# Side-chain swaps in a nanobody modelled against a PEGA domain protein

The target was a PEGA domain protein from an unclassified Syntrophorhabdus.

Target sequence: MPLLKVIFPGKRRLLIDEVPHGYTNRKLELEAGIYVISIQGPPFDFVPVKQKITLKNPGNEDPPTKVREVVFEKKI

Starting nanobody, numbered sequentially rather than by an antibody scheme: EVQLQASGGGFVQPGGSLRLSCAASGSIDSFYVIGWFRQAPGKEREFVSAIRIGDGPRSYYADSVKGRFTISRDNSKNTVYLQMNSLRAEDTATYYCAPEAYWARGGGLDYWGQGTQVTVSS

Computed backbone of the complex, before any changes:
Amino acid sequence: MPLLKVIFPGKRRLLIDEVPHGYTNRKLELEAGIYVISIQGPPFDFVPVKQKITLKNPGNEDPPTKVREVVFEKKI
Amino acid sequence: EVQLQASGGGFVQPGGSLRLSCAASGSIDSFYVIGWFRQAPGKEREFVSAIRIGDGPRSYYADSVKGRFTISRDNSKNTVYLQMNSLRAEDTATYYCAPEAYWARGGGLDYWGQGTQVTVSS
Repeated sequence: MPLLKVIFPGKRRLLIDEVPHGYTNRKLELEAGIYVISIQGPPFDFVPVKQKITLKNPGNEDPPTKVREVVFEKKI
Repeated sequence: EVQLQASGGGFVQPGGSLRLSCAASGSIDSFYVIGWFRQAPGKEREFVSAIRIGDGPRSYYADSVKGRFTISRDNSKNTVYLQMNSLRAEDTATYYCAPEAYWARGGGLDYWGQGTQVTVSS
């Protein structure tokens, strides 16, 4: 199964399709498919507000270990 | 705009079943995710289940209800259902349905509506 890692300064609860699941800066195993990713507030100190991504199965490629990184920036 | 109304609650014995309905006043395709939450007196509202409407179907369940509850939709009726099987006393609560905006952005509790009461008791 593909791996997702959401990058953000600090440990924050993630929203996966608006459902609280997982944390920033940690590898998260999800089924392949489309997801809307965000960070649970408050605070609402991140941009963009949401990101839609597609996770794909890594297949049989070597190395098989593609971690999809998704970056949120802290806003001032 | 489009409103969601929960219904279908009632009294049931342990081990029984109920089906809750979340009916929209218009097309549910205007929402990305519709979710069910529940709250018992003196407890915090907790996530129960959600169904993704956009980008293809996907269902989510709290660990406490996996294998017992099933969320689904009926496209012809603009309605989401929560089929609750093998009900237990700890499932007793007021059940609410809401679109993603109500929980993802820290929305006010008053916007959740009245909900529907489920009571599991012998």

All structures and binding outcomes here came from computation rather than experiment.

Step 1. Three swaps were made in the starting nanobody, the first parent: tyrosine 32 to phenylalanine (CDR1), arginine 52 to isoleucine (CDR2) and glutamate 100 to serine (CDR3). Scoring suggested far poorer binding, and no reliable pose emerged. In the parent, Tyr32 lay against target Val36 and Glu100 against target Glu18, while Arg52 formed a salt bridge with target Asp17 and a hydrogen bond to the Ile34 backbone. Isoleucine can make neither bond, although the combined swaps left the cause open.

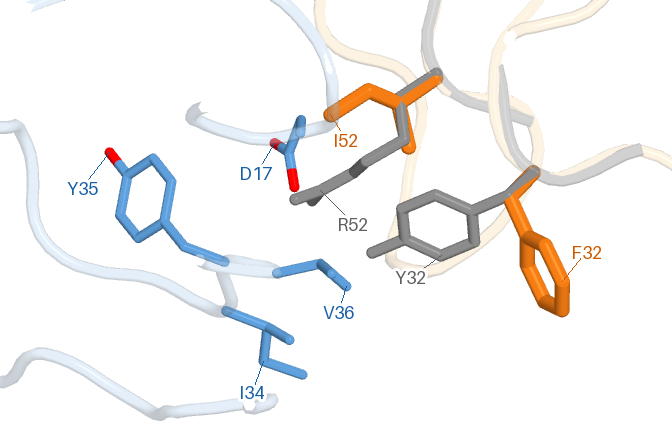
Tyrosine 32 to phenylalanine and arginine 52 to isoleucine, overlaid on the parent's pose near target Asp17, Ile34, Tyr35 and Val36, with old side chains gray, new ones orange and target residues blue. These views use one predicted model apiece and draw its polar contacts as dashes; the text counts only contacts that most of the models share.

Step 2. Tyrosine 32 was changed to leucine. All told, the variant was predicted to bind more weakly. Leucine kept the contact with target Val36 and also touched Asp17 and Glu18. An aliphatic group may be a poor neighbor for those carboxylates, or may cover the surface less well than a flat ring.

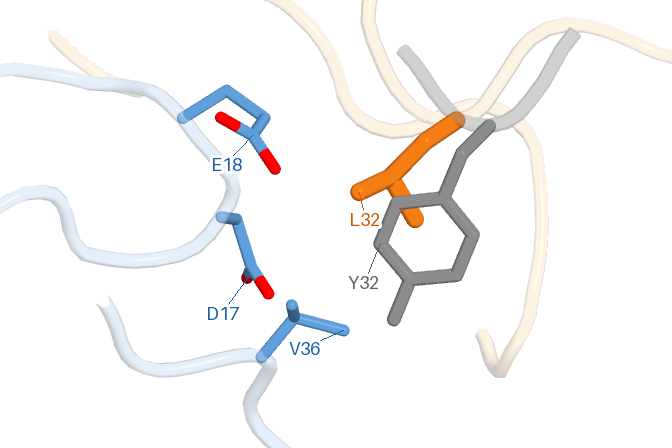
Tyrosine 32 to leucine, beside target Asp17, Glu18 and Val36.

Step 3. Against the parent, valine 33 to glutamate in CDR1 was computed to be far worse. Val33 had rested on target Asp17 and Glu18, and the variant could not be placed with confidence. A longer, acidic side chain probably crowded this spot, perhaps with added charge repulsion.

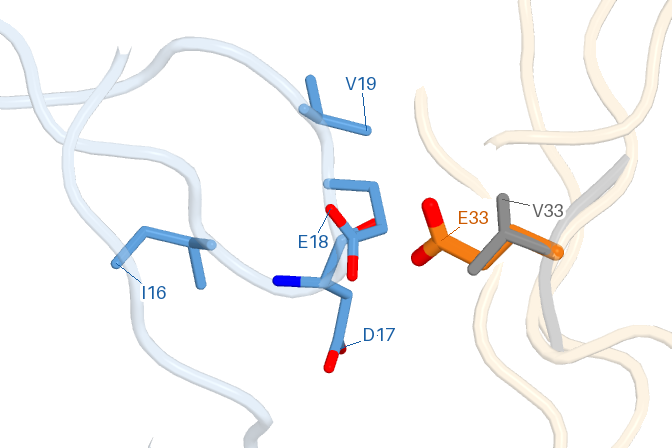
Valine 33 to glutamate, overlaid on the parent's pose near target Ile16, Asp17, Glu18 and Val19.

Step 4. Scoring glutamate 100 to methionine suggested better binding, and this variant became the parent. Methionine kept the contact with target Glu18 and extended to Val19, plausibly replacing an unfavorable pairing of acids with nonpolar packing. Nearby in CDR3, Ala104 settled against target Leu15, while Trp103 lost its packing and hydrogen bond with Glu18.

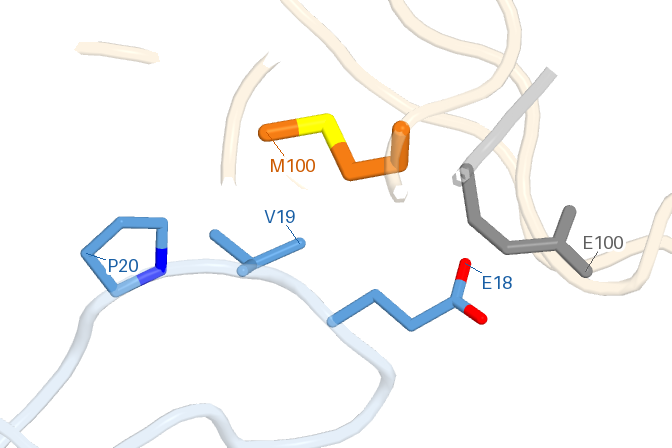
Glutamate 100 to methionine, beside target Glu18, Val19 and Pro20.

Step 5. Tyrosine 32 to leucine was tried again, now alongside Met100. Overall, the variant was expected to bind more weakly. Leucine touched target Glu18 as well as Val36, but as in step 2, reaching more residues did not make up for the loss of tyrosine.

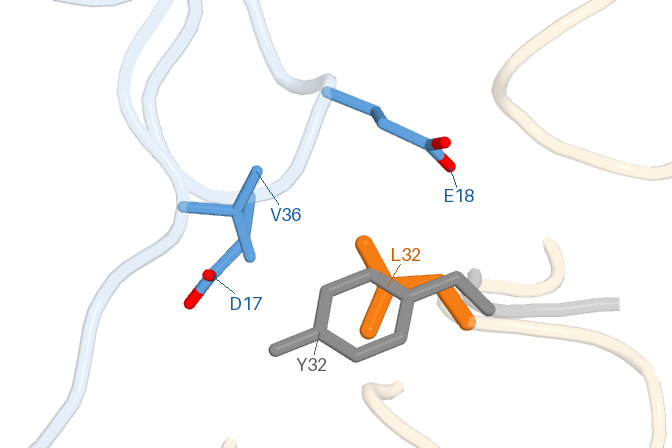
Tyrosine 32 to leucine in the Met100 parent, beside target Asp17, Glu18 and Val36.

Step 6. Arginine 52 to alanine, arginine 58 to leucine and alanine 104 to leucine were combined. Relative to the parent, the prediction was far worse, with no dependable pose. Both CDR2 arginines had paired with target Asp17 and hydrogen-bonded to the Ile34 backbone, and Arg58 had also leaned on Tyr35. Losing both charges was a likely cause, though a bulkier residue at 104, next to target Leu15, may have contributed.

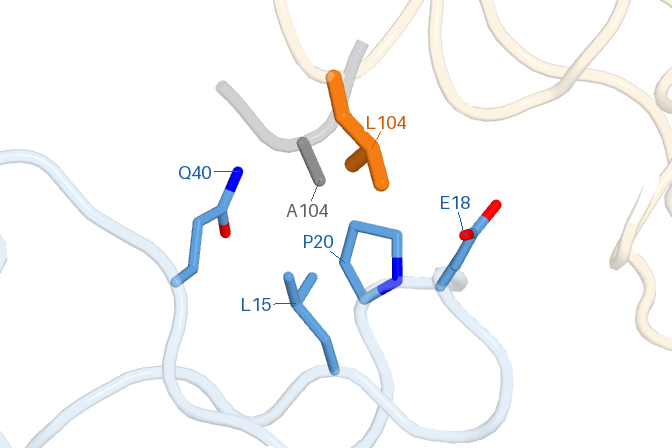
Alanine 104 to leucine, near target Leu15, Glu18, Pro20 and Gln40.

Step 7. Scoring arginine 52 to asparagine suggested far poorer binding. This swap alone left the complex without a credible pose. Asparagine is polar but short and neutral, so it presumably could not replace arginine's link between the target's Asp17 carboxylate and Ile34 backbone.

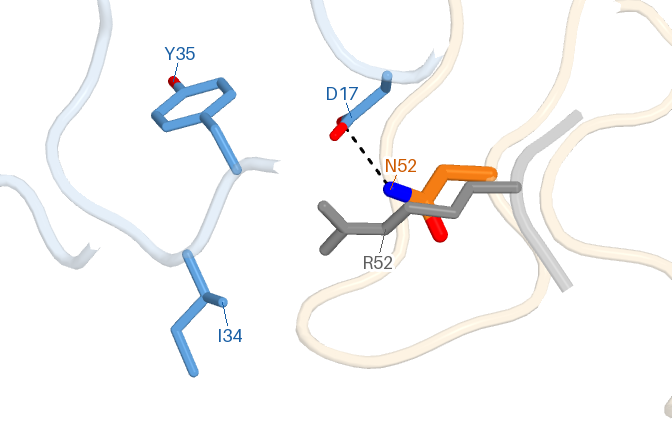
Arginine 52 to asparagine, near target Asp17, Ile34 and Tyr35.

Step 8. The swaps were arginine 52 to leucine, tryptophan 103 to isoleucine and alanine 104 to glutamine. Taken together, they were predicted to weaken binding greatly, and the placement was uncertain. In the parent, Trp103 had no stable target contact and Ala104 lay on Leu15. Removing the Arg52 bridge to target Asp17 could have accounted for the result, so little was learned about the two CDR3 swaps.

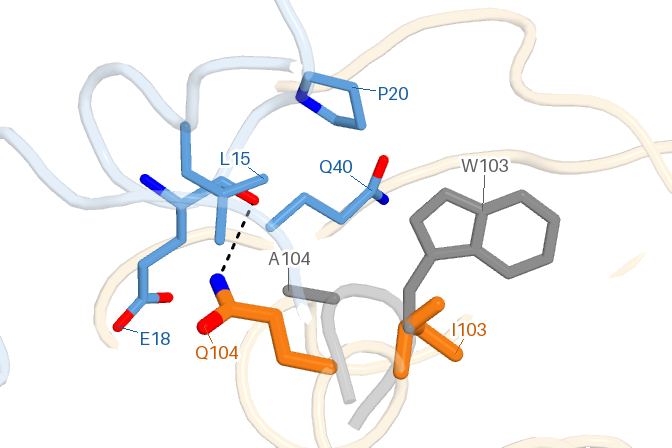
Alanine 104 to glutamine and tryptophan 103 to isoleucine, near target Leu15, Glu18, Pro20 and Gln40.

Step 9. Compared with the parent, tyrosine 32 to glycine was modelled as worse. The contact with target Val36 disappeared and nothing took its place. Together with the leucine variants, this suggested that the tyrosine side chain was useful, though the nanobody could still be positioned without it.

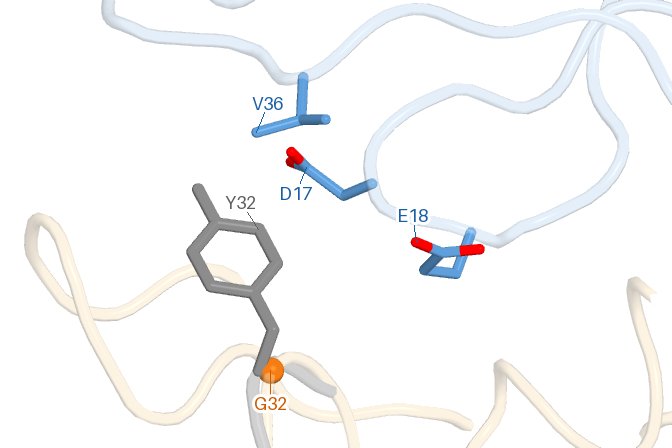
Tyrosine 32 to glycine, near target Asp17, Glu18 and Val36.

Step 10. CDR2 received arginine 52 to glutamine, aspartate 55 to threonine and arginine 58 to threonine. Scoring pointed to far poorer binding, without a trustworthy pose. Asp55 had rested on target Ile34 and paired with Lys52, so the swaps removed that salt bridge along with both bridges to Asp17. Neutral polar groups apparently could not stand in for this set of charges.

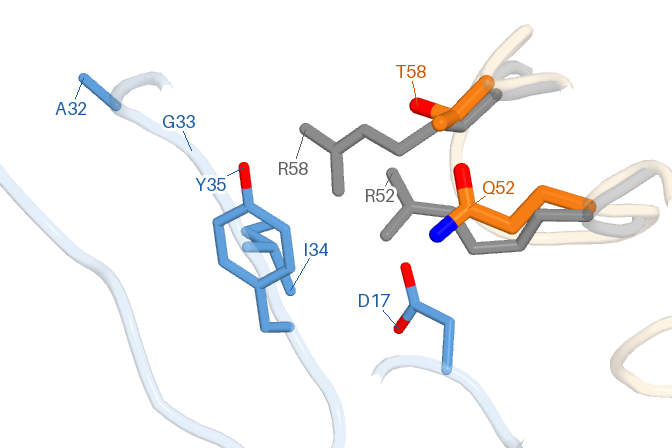
Arginine 58 to threonine and arginine 52 to glutamine, overlaid on the parent's pose near target Asp17, Ile34 and Tyr35.

Step 11. Valine 33 was changed to lysine. On the whole, the variant was predicted to bind far more weakly, and its position could not be established. A positive charge might seem suited to valine's neighbors, target Asp17 and Glu18. Since lysine and glutamate both fared badly here, limited room was a likelier explanation than the sign of the charge.

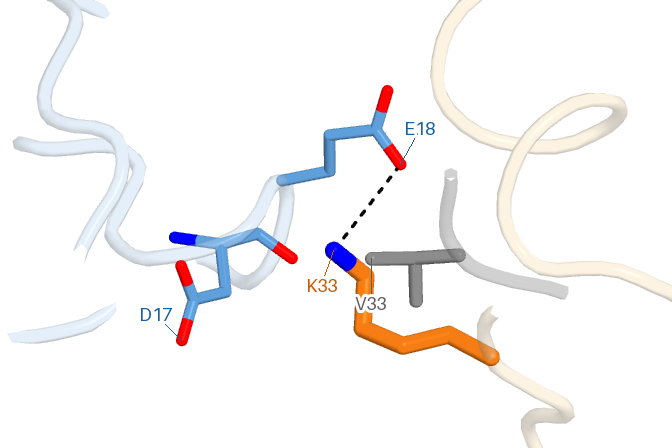
Valine 33 to lysine, near target Asp17 and Glu18.

Step 12. Set against the parent, glycine 56 to serine in CDR2 was computed to be worse. Neither residue made lasting contact with the target, but neighboring Asp55 lost its hold on target Ile34 and Lys52. New contacts, from Tyr32 to target Asp17 and from Arg58 to target Glu31, did not compensate. Glycine may have allowed a loop shape that positioned Asp55.

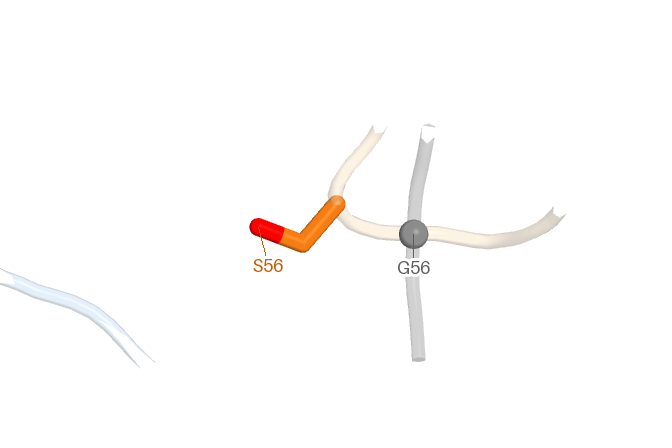
Glycine 56 to serine, with no target residue near enough to be drawn.

Step 13. Valine 33 to threonine was combined with alanine 101 to lysine and arginine 105 to asparagine, both in CDR3. Scoring suggested better binding, and the variant became the parent. Threonine, a polar residue of valine's size, hydrogen-bonded to the target's Asp17 backbone and, through its own backbone, to Glu18. Whereas Arg105 had made no stable contact, Asn105 bonded to the target's Gly41 backbone and lay against Phe44. Lys101, like alanine, only grazed Glu18. In addition, Tyr32 came to rest on target Asp17, and the Ala104 backbone bonded to target Gln40. The gain could not be assigned to any one swap.

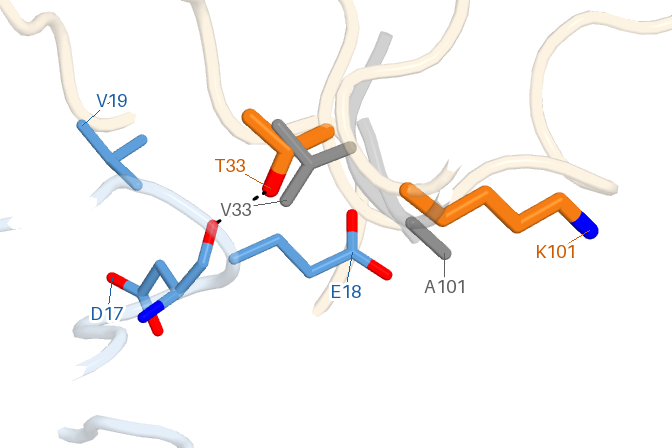
Valine 33 to threonine and alanine 101 to lysine, beside target Asp17, Glu18 and Val19.

Step 14. Aspartate 55 was changed to serine. In sum, the variant was expected to bind more weakly. Serine only brushed target Ile34 and Lys52, and the salt bridge was gone. Arg58 also left target Asp17 and Ile34 for Glu31, while Tyr32 gained a hydrogen bond to Asp17. As in step 12, the link from Asp55 to target Lys52 appeared to help keep CDR2 seated.

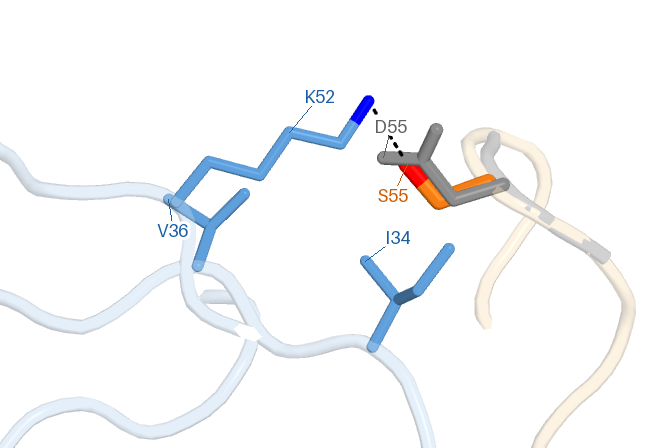
Aspartate 55 to serine, beside target Ile34, Val36 and Lys52.

Step 15. The swaps were tyrosine 32 to serine, arginine 52 to histidine and arginine 58 to glycine. Versus the parent, the prediction was far worse, and no pose was convincing. The variant lacked the ring that had covered target Asp17, Glu18 and Val36, as well as both arginines on Asp17. Histidine, shorter and mostly uncharged, was unlikely to restore the pairing.

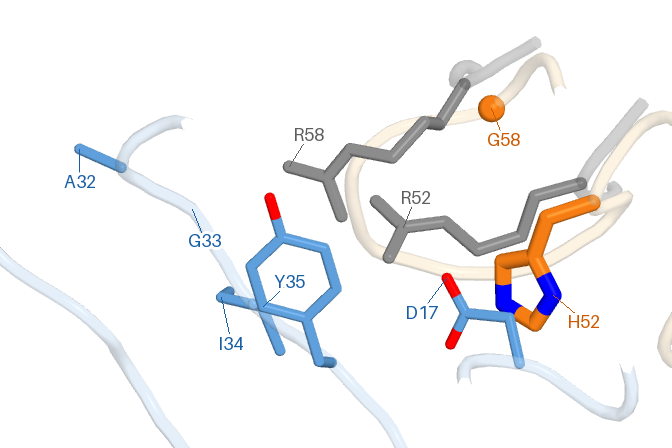
Arginine 58 to glycine and arginine 52 to histidine, near target Asp17, Ile34 and Tyr35.

Step 16. Scoring tyrosine 32 to leucine, threonine 33 to asparagine and arginine 52 to phenylalanine together suggested far poorer binding. No secure pose was found. All three original residues had contacted target Asp17. Swaps at 32 and 52 had already been unfavorable singly, so the effect of asparagine on the hydrogen bonds at 33 remained unknown.

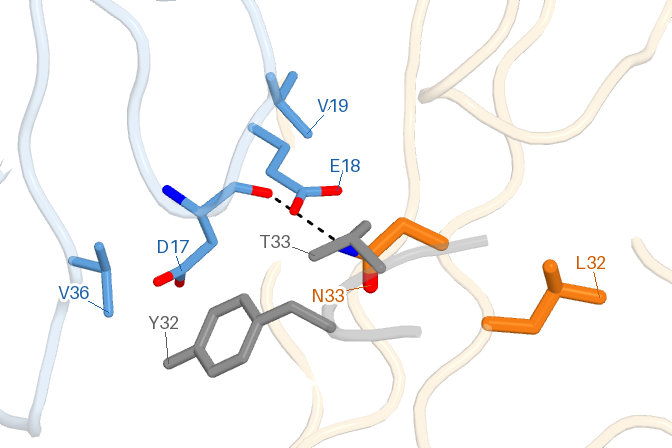
Threonine 33 to asparagine and tyrosine 32 to leucine, near target Asp17, Glu18, Val19 and Val36.

Step 17. Threonine 33 to valine, lysine 101 to glutamate and asparagine 105 to serine were made together. All told, the variant was predicted to bind far more weakly. Val33 touched target Asp17 and Glu18 without threonine's hydrogen bonds, Ser105 no longer held Gly41 or Phe44, and Glu101 put a negative charge near Glu18. Tyr32 also lost target Asp17, and Ala104 lost Gln40. Undoing the contacts of step 13 and adding repulsion plausibly both mattered.

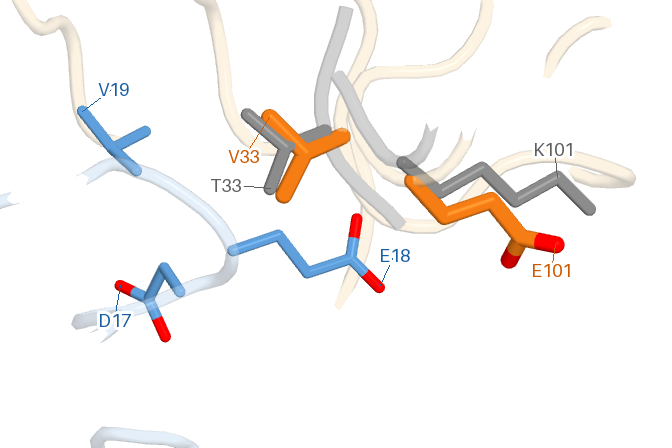
Threonine 33 to valine and lysine 101 to glutamate, beside target Asp17, Glu18 and Val19.

Step 18. Against the parent, alanine 104 to serine was computed to be about equivalent, and the parent was retained. Alanine had lain on target Leu15 with a backbone hydrogen bond to Gln40, whereas serine only skimmed Gln40 and Gly41. The contacts did not explain why this loss made so little difference.

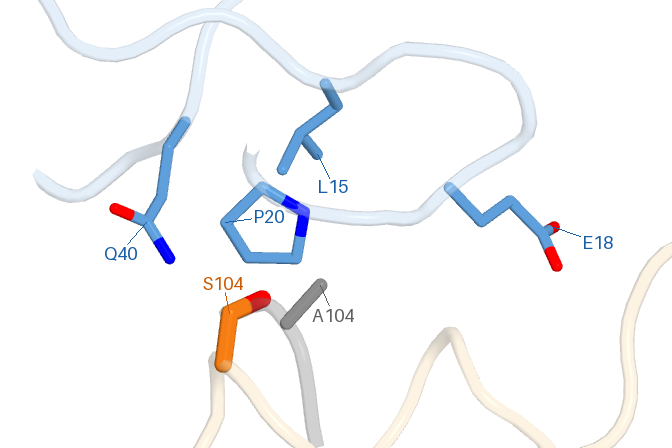
Alanine 104 to serine, near target Leu15, Glu18, Pro20 and Gln40.

The best design was that of step 13, carrying Thr33, Met100, Lys101 and Asn105. It was predicted to bind far better than the starting nanobody, with moderate confidence in the modelled interface.

Final sequence: EVQLQASGGGFVQPGGSLRLSCAASGSIDSFYTIGWFRQAPGKEREFVSAIRIGDGPRSYYADSVKGRFTISRDNSKNTVYLQMNSLRAEDTATYYCAPMKYWANGGGLDYWGQGTQVTVSS

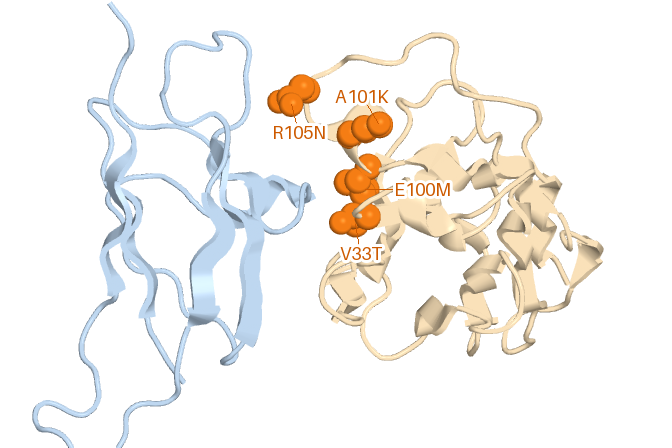
The whole final complex, with the target pale blue, the nanobody pale orange and side chains that differ from the start as orange spheres.

The predictions favored a binder built around target Asp17 and Glu18. Arg52 and Arg58 supplied long, positive side chains that linked Asp17 to the Ile34 backbone, and every variant lacking Arg52 lost its pose, although Arg58 was never swapped alone. Framework Tyr60 also bonded to Asp17 and, with Phe47, covered target Val19, but neither was varied. CDR2 did best with an acid at 55 facing target Lys52 and glycine at 56. In CDR1, tyrosine was preferred at 32, over target Val36, and a small branched residue at 33, where threonine added hydrogen bonds.

In CDR3, the predictions favored nonpolar methionine at 100, against target Glu18 and Val19. Lys101 and Asn105, the latter reaching target Gly41 and Phe44, were supported only as a group with Thr33, while position 104 accepted alanine or serine. The choices to avoid were replacing Arg52, placing a long charged side chain at 33, breaking the salt bridge to target Lys52 and, probably, putting acids at 100 or 101 beside target Glu18.